# Reshaping a nanobody against BolA-like protein 3

A lone tryptophan, flanked by leucines in a helix near the N-terminus, stands out on the target, BolA-like protein 3. The site also spans an acidic loop and several largely polar strands.

Target: MRSIFFRNKQLPWLLQRSQYTTEDKTEGEQRLLQILREKFPGLSAVHVEDVSGGCGSMYDVQIEAEEFRGKRTVMQHRMVNEALKCEIENMHGLRISTSVPDTSS

Starting nanobody: EVQLVESGGGLVQPGGSLRLSCVGSGRTDLISTQGWYRQAPGQEPEFLARIKRDGRTRYADSVKGRFTISRDLAKSTVYLQMDYLKPEDTAVYYCNAWVRGDFRDAWGQGTQVTVSS

Co-folded model of the target and the binder:
Amino acid sequence: MRSIFFRNKQLPWLLQRSQYTTEDKTEGEQRLLQILREKFPGLSAVHVEDVSGGCGSMYDVQIEAEEFRGKRTVMQHRMVNEALKCEIENMHGLRISTSVPDTSS
Amino acid sequence: EVQLVESGGGLVQPGGSLRLSCVGSGRTDLISTQGWYRQAPGQEPEFLARIKRDGRTRYADSVKGRFTISRDLAKSTVYLQMDYLKPEDTAVYYCNAWVRGDFRDAWGQGTQVTVSS
Repeated sequence: MRSIFFRNKQLPWLLQRSQYTTEDKTEGEQRLLQILREKFPGLSAVHVEDVSGGCGSMYDVQIEAEEFRGKRTVMQHRMVNEALKCEIENMHGLRISTSVPDTSS
Repeated sequence: EVQLVESGGGLVQPGGSLRLSCVGSGRTDLISTQGWYRQAPGQEPEFLARIKRDGRTRYADSVKGRFTISRDLAKSTVYLQMDYLKPEDTAVYYCNAWVRGDFRDAWGQGTQVTVSS
């Protein structure tokens, strides 16, 4: 039996840390994270990954933010595109995933 | 859904080496970025190393040159090779993974590493 089945799901410090460190990110990833944090003060989770092999031309963005509540997915994605508008001009691709925060915590 | 299990921790003397393993299961095809963190008692968690889907790596300055992250894609396993261990490396070591479609990282339960003479 692998110990993962007894994993403590109540490690809230790990959940709180997912949005705060930039030491594990490239400079391009850090720039996009900074913009998203500024444009979405209600975000609760964010991940940005350079998927272009380090060239900075393609990114995968996942963002969970209170600002998305009550909006359809297409509008949520439009909000992210608008926030990153100036950065998108230098990209070949951007994949966006959005979610509304769970109120259970 | 992805589950992660760390192993390979233990007691080691200063100057020694240890290799940690992190085995993933579930939707491992959605894993993109994987990494290692540690937390000593009474301290904040510390980033150590990460490896991207394309194989690019990054290390914290505190462990650069001593720790090496690697992976075996066929086994869905990520490794942390730790060389020249010091008492200051004593901590619980956690692996994590960013999984596309999940808005929270997947984390293992941790494995204890103790460096003491």

Nothing here is measured: all structures and binding effects come from a model. Numbering runs sequentially along each chain, without an antibody scheme. Every replacement is in the nanobody and is made on the current lead, the best design so far.

## Trial 1: S32Y/K52H/R58D

The starting design has no reliable pose, so S32 in CDR1 and K52 and R58 in CDR2 have no assignable partners. The variant is predicted to bind more weakly. It loses positive charge, but with its pose also uncertain, the cause is unknown.

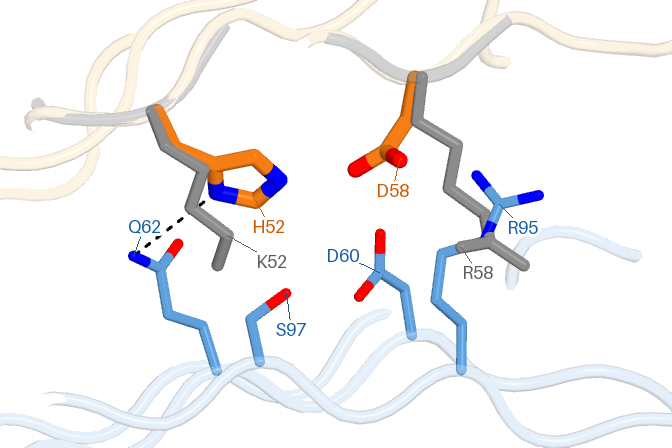
R58D and K52H by target D60, Q62 and R95, with the old binder overlaid on the new pose; old side chains are gray, new ones orange and target residues blue. In every panel, a dashed line is a polar contact in that particular model; the discussion ignores those that don't recur across predictions.

## Trial 2: R53Y/D54N/R58E/R100W

These replacements remove charged residues from CDR2 and CDR3, none with known contacts, and reverse the charge at 58. Predicted binding is weaker, and no dependable pose emerges to explain it.

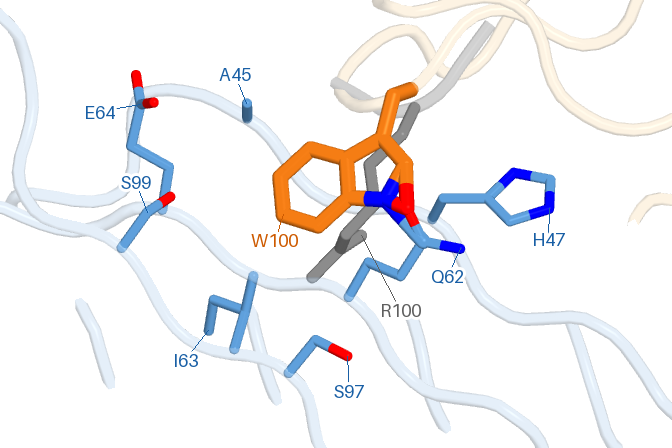
R100W near target H47, Q62 and E64, with the old binder overlaid on the new pose.

## Trial 3: R100L/G101E/F103L/R104H

All the changes fall in CDR3, whose placement is unresolved. This version is expected to bind more weakly. It also docks ambiguously, so no single replacement can be blamed.

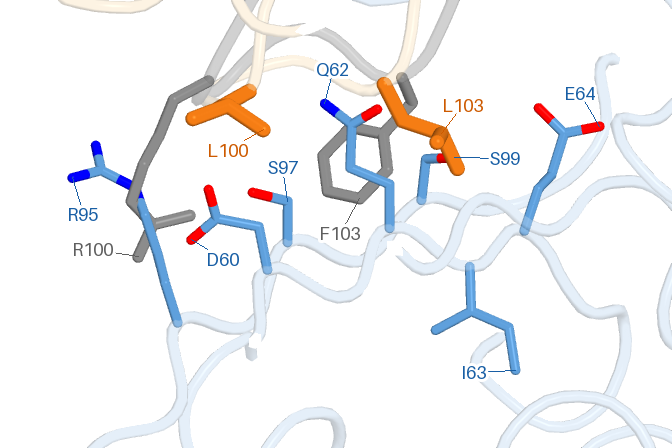
F103L and R100L with target D60, Q62, R95 and S97.

## Trial 4: S32F/R53Y/V99K/D105Q

Aromatic rings enter CDR1 and CDR2 while CDR3 grows more positive, all at positions without established contacts. The model predicts weaker binding and offers no trustworthy interface. The starting design remains the current lead.

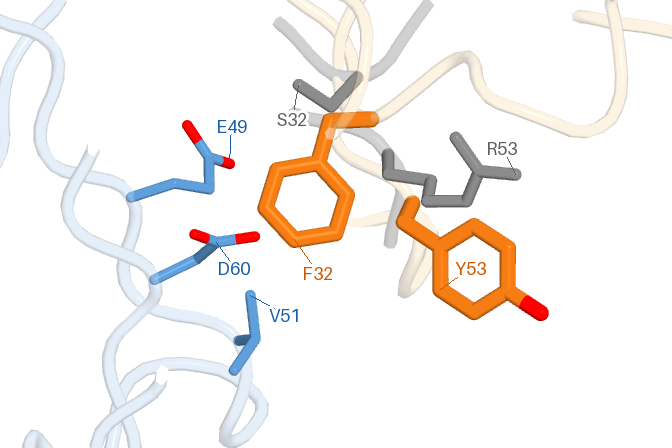
S32F and R53Y with target E49, V51 and D60.

## Trial 5: D105Y

D105, late in CDR3, has no defined partner. With tyrosine there, the nanobody is predicted to bind more tightly and becomes the current lead.

A credible pose appears, with Y105 resting against target Q19 and hydrogen-bonding to target H47. The ring probably supplies packing surface that aspartate lacks, and shedding a negative charge may also suit this acidic site.

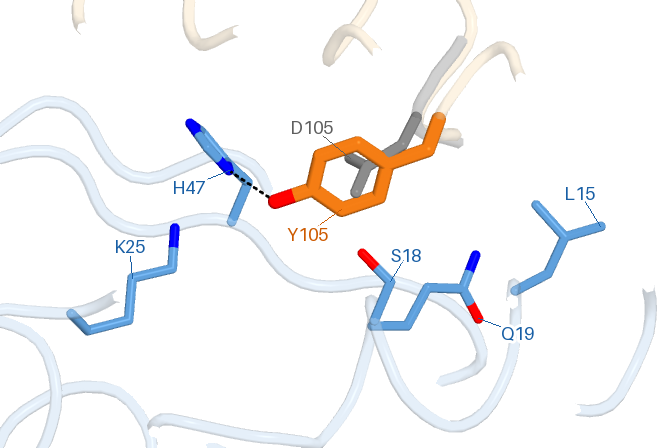
D105Y among target S18, Q19 and H47.

## Trial 6: F103W

F103 in CDR3 lies across target strand residues Q62, I63, E64, S97, T98 and S99. Tryptophan here is predicted to bind more weakly.

It covers the same residues, but the pose moves and binder R50 comes close to target K25. Fitting the larger ring may force those positive charges together.

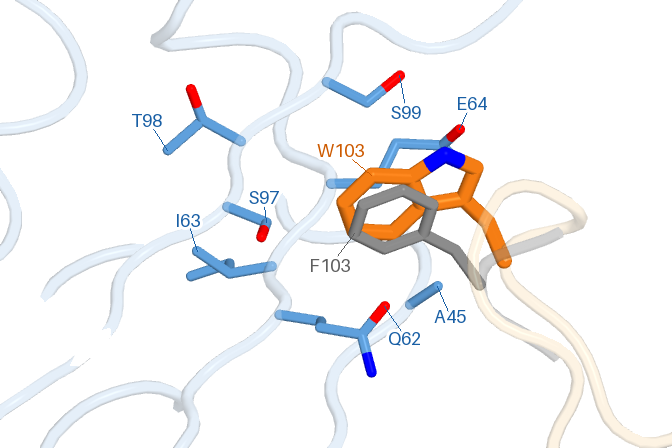
F103W over target Q62 to E64 and S97 to S99.

## Trial 7: Y105H

Y105 contacts target Q19 and H47. Predicted binding is essentially unchanged with histidine, so tyrosine stays.

H105 still leans on target Q19 but lacks the hydrogen bond to H47, and binder K52 stops packing on target E49. A ring against Q19 seems to matter more than the hydrogen bond.

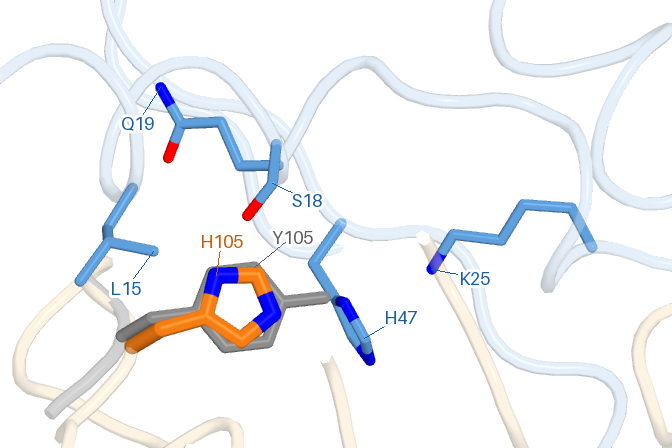
Y105H beside target Q19 and H47.

## Trial 8: T33P/R56E/F103W

T33 in CDR1 hydrogen-bonds to target E49. R56 in CDR2 bonds to the backbone of target D50 and touches G53, while F103 covers the strands. The combination is predicted to bind far more tightly and is carried forward.

P33 only grazes target H47 and E49, E56 keeps the contact with target G53, and W103 covers the same patch. Neighbors take over the hydrogen bonds: binder S32 to target E49, and binder K52 to the target D50 backbone. Binder R100 gains a backbone bond to target Q62, while Y105 loses its bond to target H47.

Since F103W alone is unfavorable, the gain probably depends on T33P, R56E or both. Proline may help by stiffening CDR1.

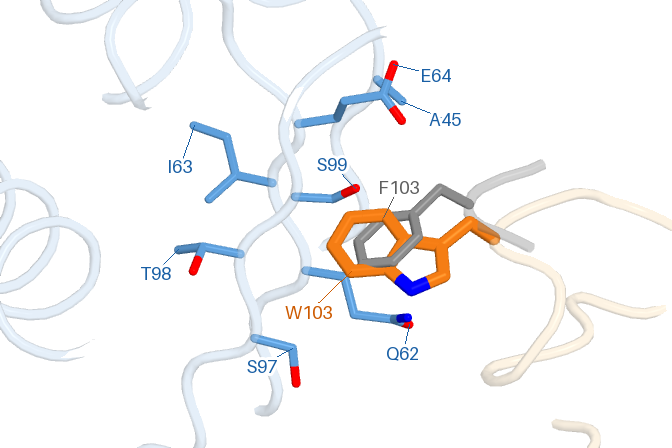
F103W with target Q62, E64, S97 and S99.

## Trial 9: S32N/P33E/R58Y/R100F

S32 bonds to target E49, with P33 close by. R58 grips the target's E23 to K25 loop, and R100 forms a salt bridge with target D60 while contacting Q62, R95 and S97. The variant is predicted to bind far more weakly.

No reliable pose survives. Plausibly, removing both arginines costs polar anchors while E33 brings negative charge toward target E49, but these effects cannot be separated.

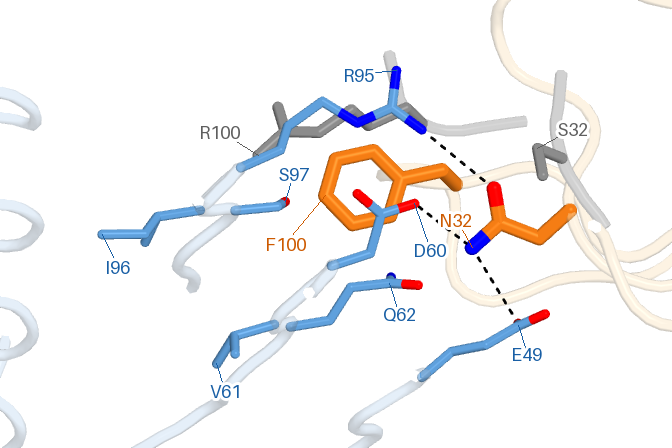
R100F and S32N with target E49, D60, Q62 and R95.

## Trial 10: R50W/R53N/D54S/G101F

In CDR2, R50 and D54 hydrogen-bond to the backbones of target D24 and G53, respectively. Binder R53 and G101 have no lasting contacts. Tighter binding is predicted, making this the current lead.

W50 keeps the backbone bond and adds packing on target D24 and T26, as an indole can do both. S54 merely brushes the target, and N53 and F101 stay clear. Binder E56 gains a bond to the target G54 backbone, while R58 loses its loop packing. W50 is a plausible contributor, though it is not tested alone.

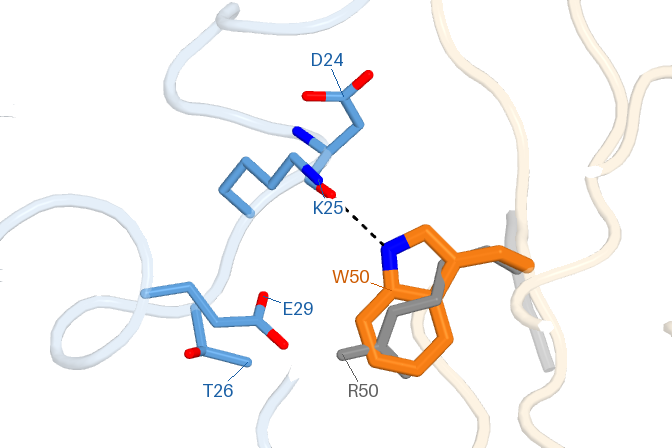
R50W against target D24, K25 and T26.

## Trial 11: R58N

R58 hydrogen-bonds to the backbone at target E23 and K25. Asparagine is expected to bind more weakly.

N58 holds only target E23, and the pose shifts, bringing binder E56 near the like-charged target D50. Arginine's reach and charge probably suit this acidic loop better.

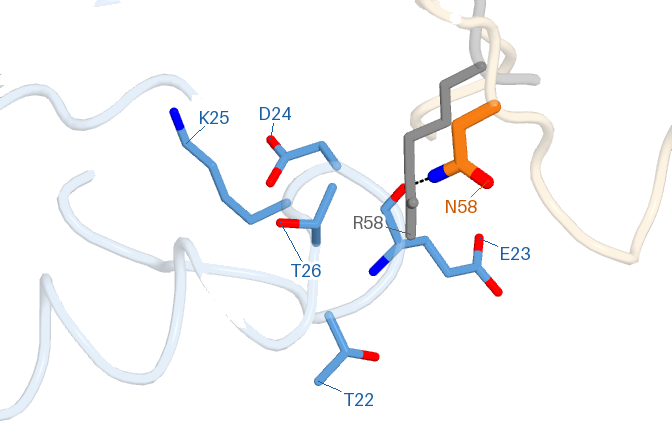
R58N alongside target E23, D24 and K25.

## Trial 12: W50R/E56S/W103F

W50 sits on target D24 and T26, E56 on target G53 and G54, and W103 on the strands. Together, the replacements weaken predicted binding.

In a shifted pose, R50 keeps only its backbone bond, S56 loses steady contact, and F103 no longer reaches target E64. New contacts from binder P33, R58 and R100 apparently fail to compensate.

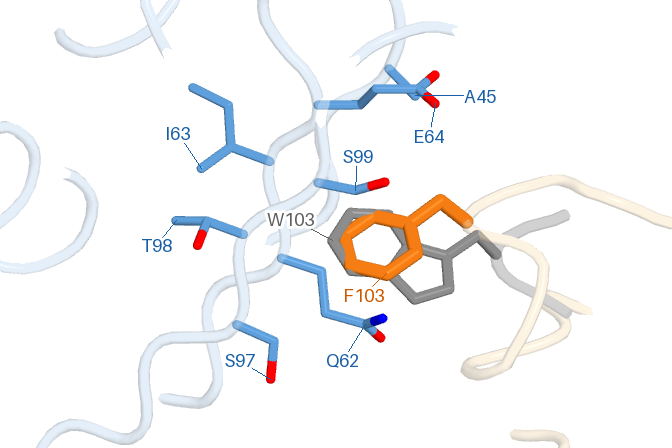
W103F with target Q62, E64 and S97 to S99.

## Trial 13: K52R/S54Y/R100E/W103Y

K52 forms a salt bridge with target E29 and contacts E49 and D50. S54 skims target V51 and G53, R100 pairs with target D60, and W103 covers the strands. Much weaker binding is predicted.

The pose becomes uncertain. Glutamate at 100 would face target D60, making repulsion a reasonable suspect, although any of the replacements could contribute.

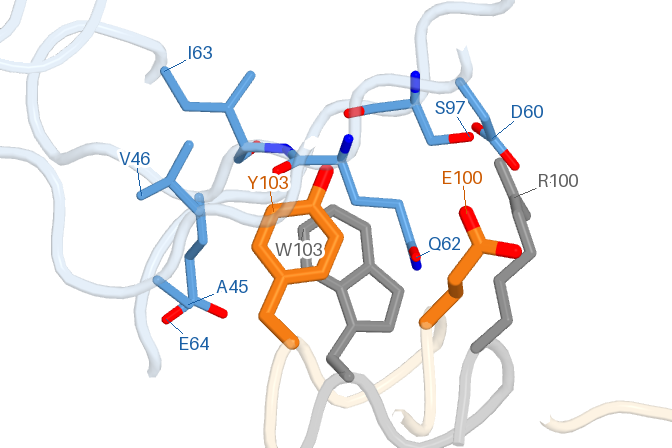
R100E and W103Y near target D60, Q62 and E64, with the variant overlaid on the earlier pose.

## Trial 14: K52R/R100K/Y105E

K52 and R100 pair with target E29 and D60, and Y105 rests on target Q19. This design is predicted to bind more weakly.

R52 keeps the lysine's contacts. K100 retains the salt bridge and backbone bond but loses packing on target Q62 and R95 and the bond to S97. E105 trades target Q19 for a salt bridge with R17, and binder W50 leaves target T26. Charge pairing seems not to make up for lost packing.

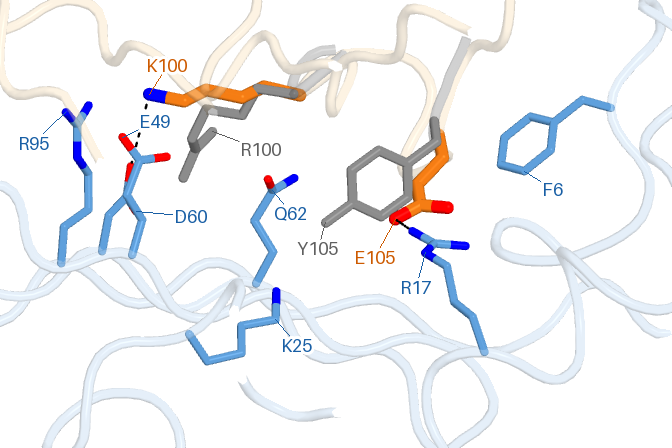
R100K and Y105E with target R17, D60, Q62 and R95.

## Trial 15: W50R/S54N/R100Y

W50 packs on target D24 and T26, S54 makes only glancing contact, and R100 bridges to target D60. Predicted binding stays about level, and the current lead is kept.

R50 loses the packing, and N54 remains peripheral. In a shifted pose, Y100 hydrogen-bonds to target H47 and E49 and packs on H47 and Q62. Binder framework residues Y37 and P45 gain contacts with target L15 and L11, respectively. These gains may offset the losses, so the D60 salt bridge appears replaceable.

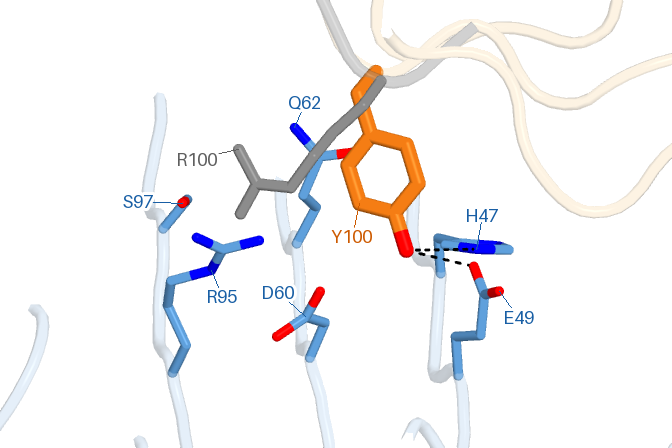
R100Y among target H47, E49, D60 and Q62.

## Trial 16: K52R

K52 pairs with target E29, packs on E49 and bonds to the D50 backbone. Arginine, though similar, is predicted to bind more weakly.

R52 adds a salt bridge with target E49, but the pose moves: binder W50 loses target T26, and binder E56 loses target G54. The bulkier side chain probably disturbs its neighbors' fit.

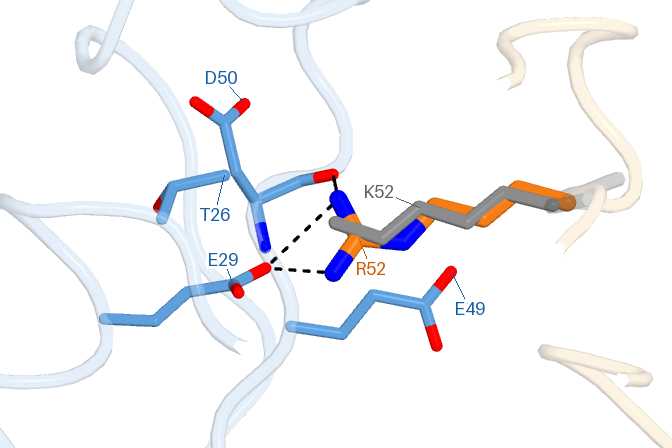
K52R with target T26, E29, E49 and D50.

## What the predictions favor

The best design comes from trial 10 and carries T33P/R50W/R53N/D54S/R56E/G101F/F103W/D105Y. It has a confidently modelled interface and is predicted to bind far more tightly than the start.

Final nanobody: EVQLVESGGGLVQPGGSLRLSCVGSGRTDLISPQGWYRQAPGQEPEFLAWIKNSGETRYADSVKGRFTISRDLAKSTVYLQMDYLKPEDTAVYYCNAWVRFDWRYAWGQGTQVTVSS

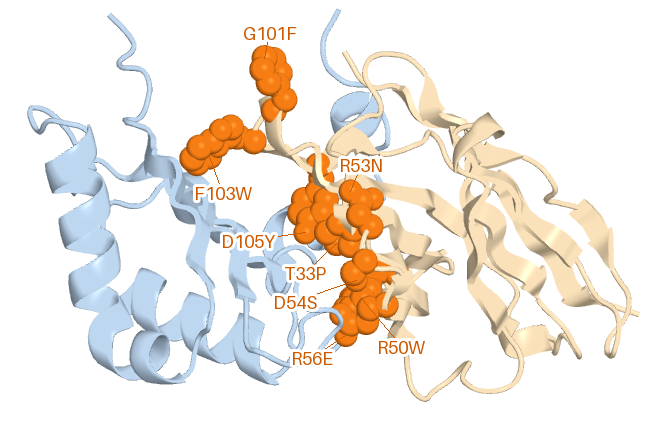
The final complex, with the target pale blue, the binder pale orange and side chains that differ from the start as orange spheres.

In CDR3, the predictions favor a ring at 105 against target Q19 and an aromatic at 103 across the strands, with tryptophan succeeding only alongside other replacements. Position 100 suits arginine facing target D60, although tyrosine is tolerated in one combination.

CDR2 does best with lysine at 52 for target E29 and arginine at 58 for the acidic loop. W50 and E56 add packing and backbone bonds, though neither is tested alone, and S32 in CDR1 bonds to target E49. The unaltered framework also takes part: binder P45, Y94 and W107 cover the target's hydrophobic L11, W13, L14 and L15, while binder Y37 and F47 meet the acidic loop.

The predictions argue against enlarging 52, shortening 58, or placing acidic residues at 105 or, more tentatively, 100. An extra salt bridge is no guarantee of tighter predicted binding when nearby packing is lost.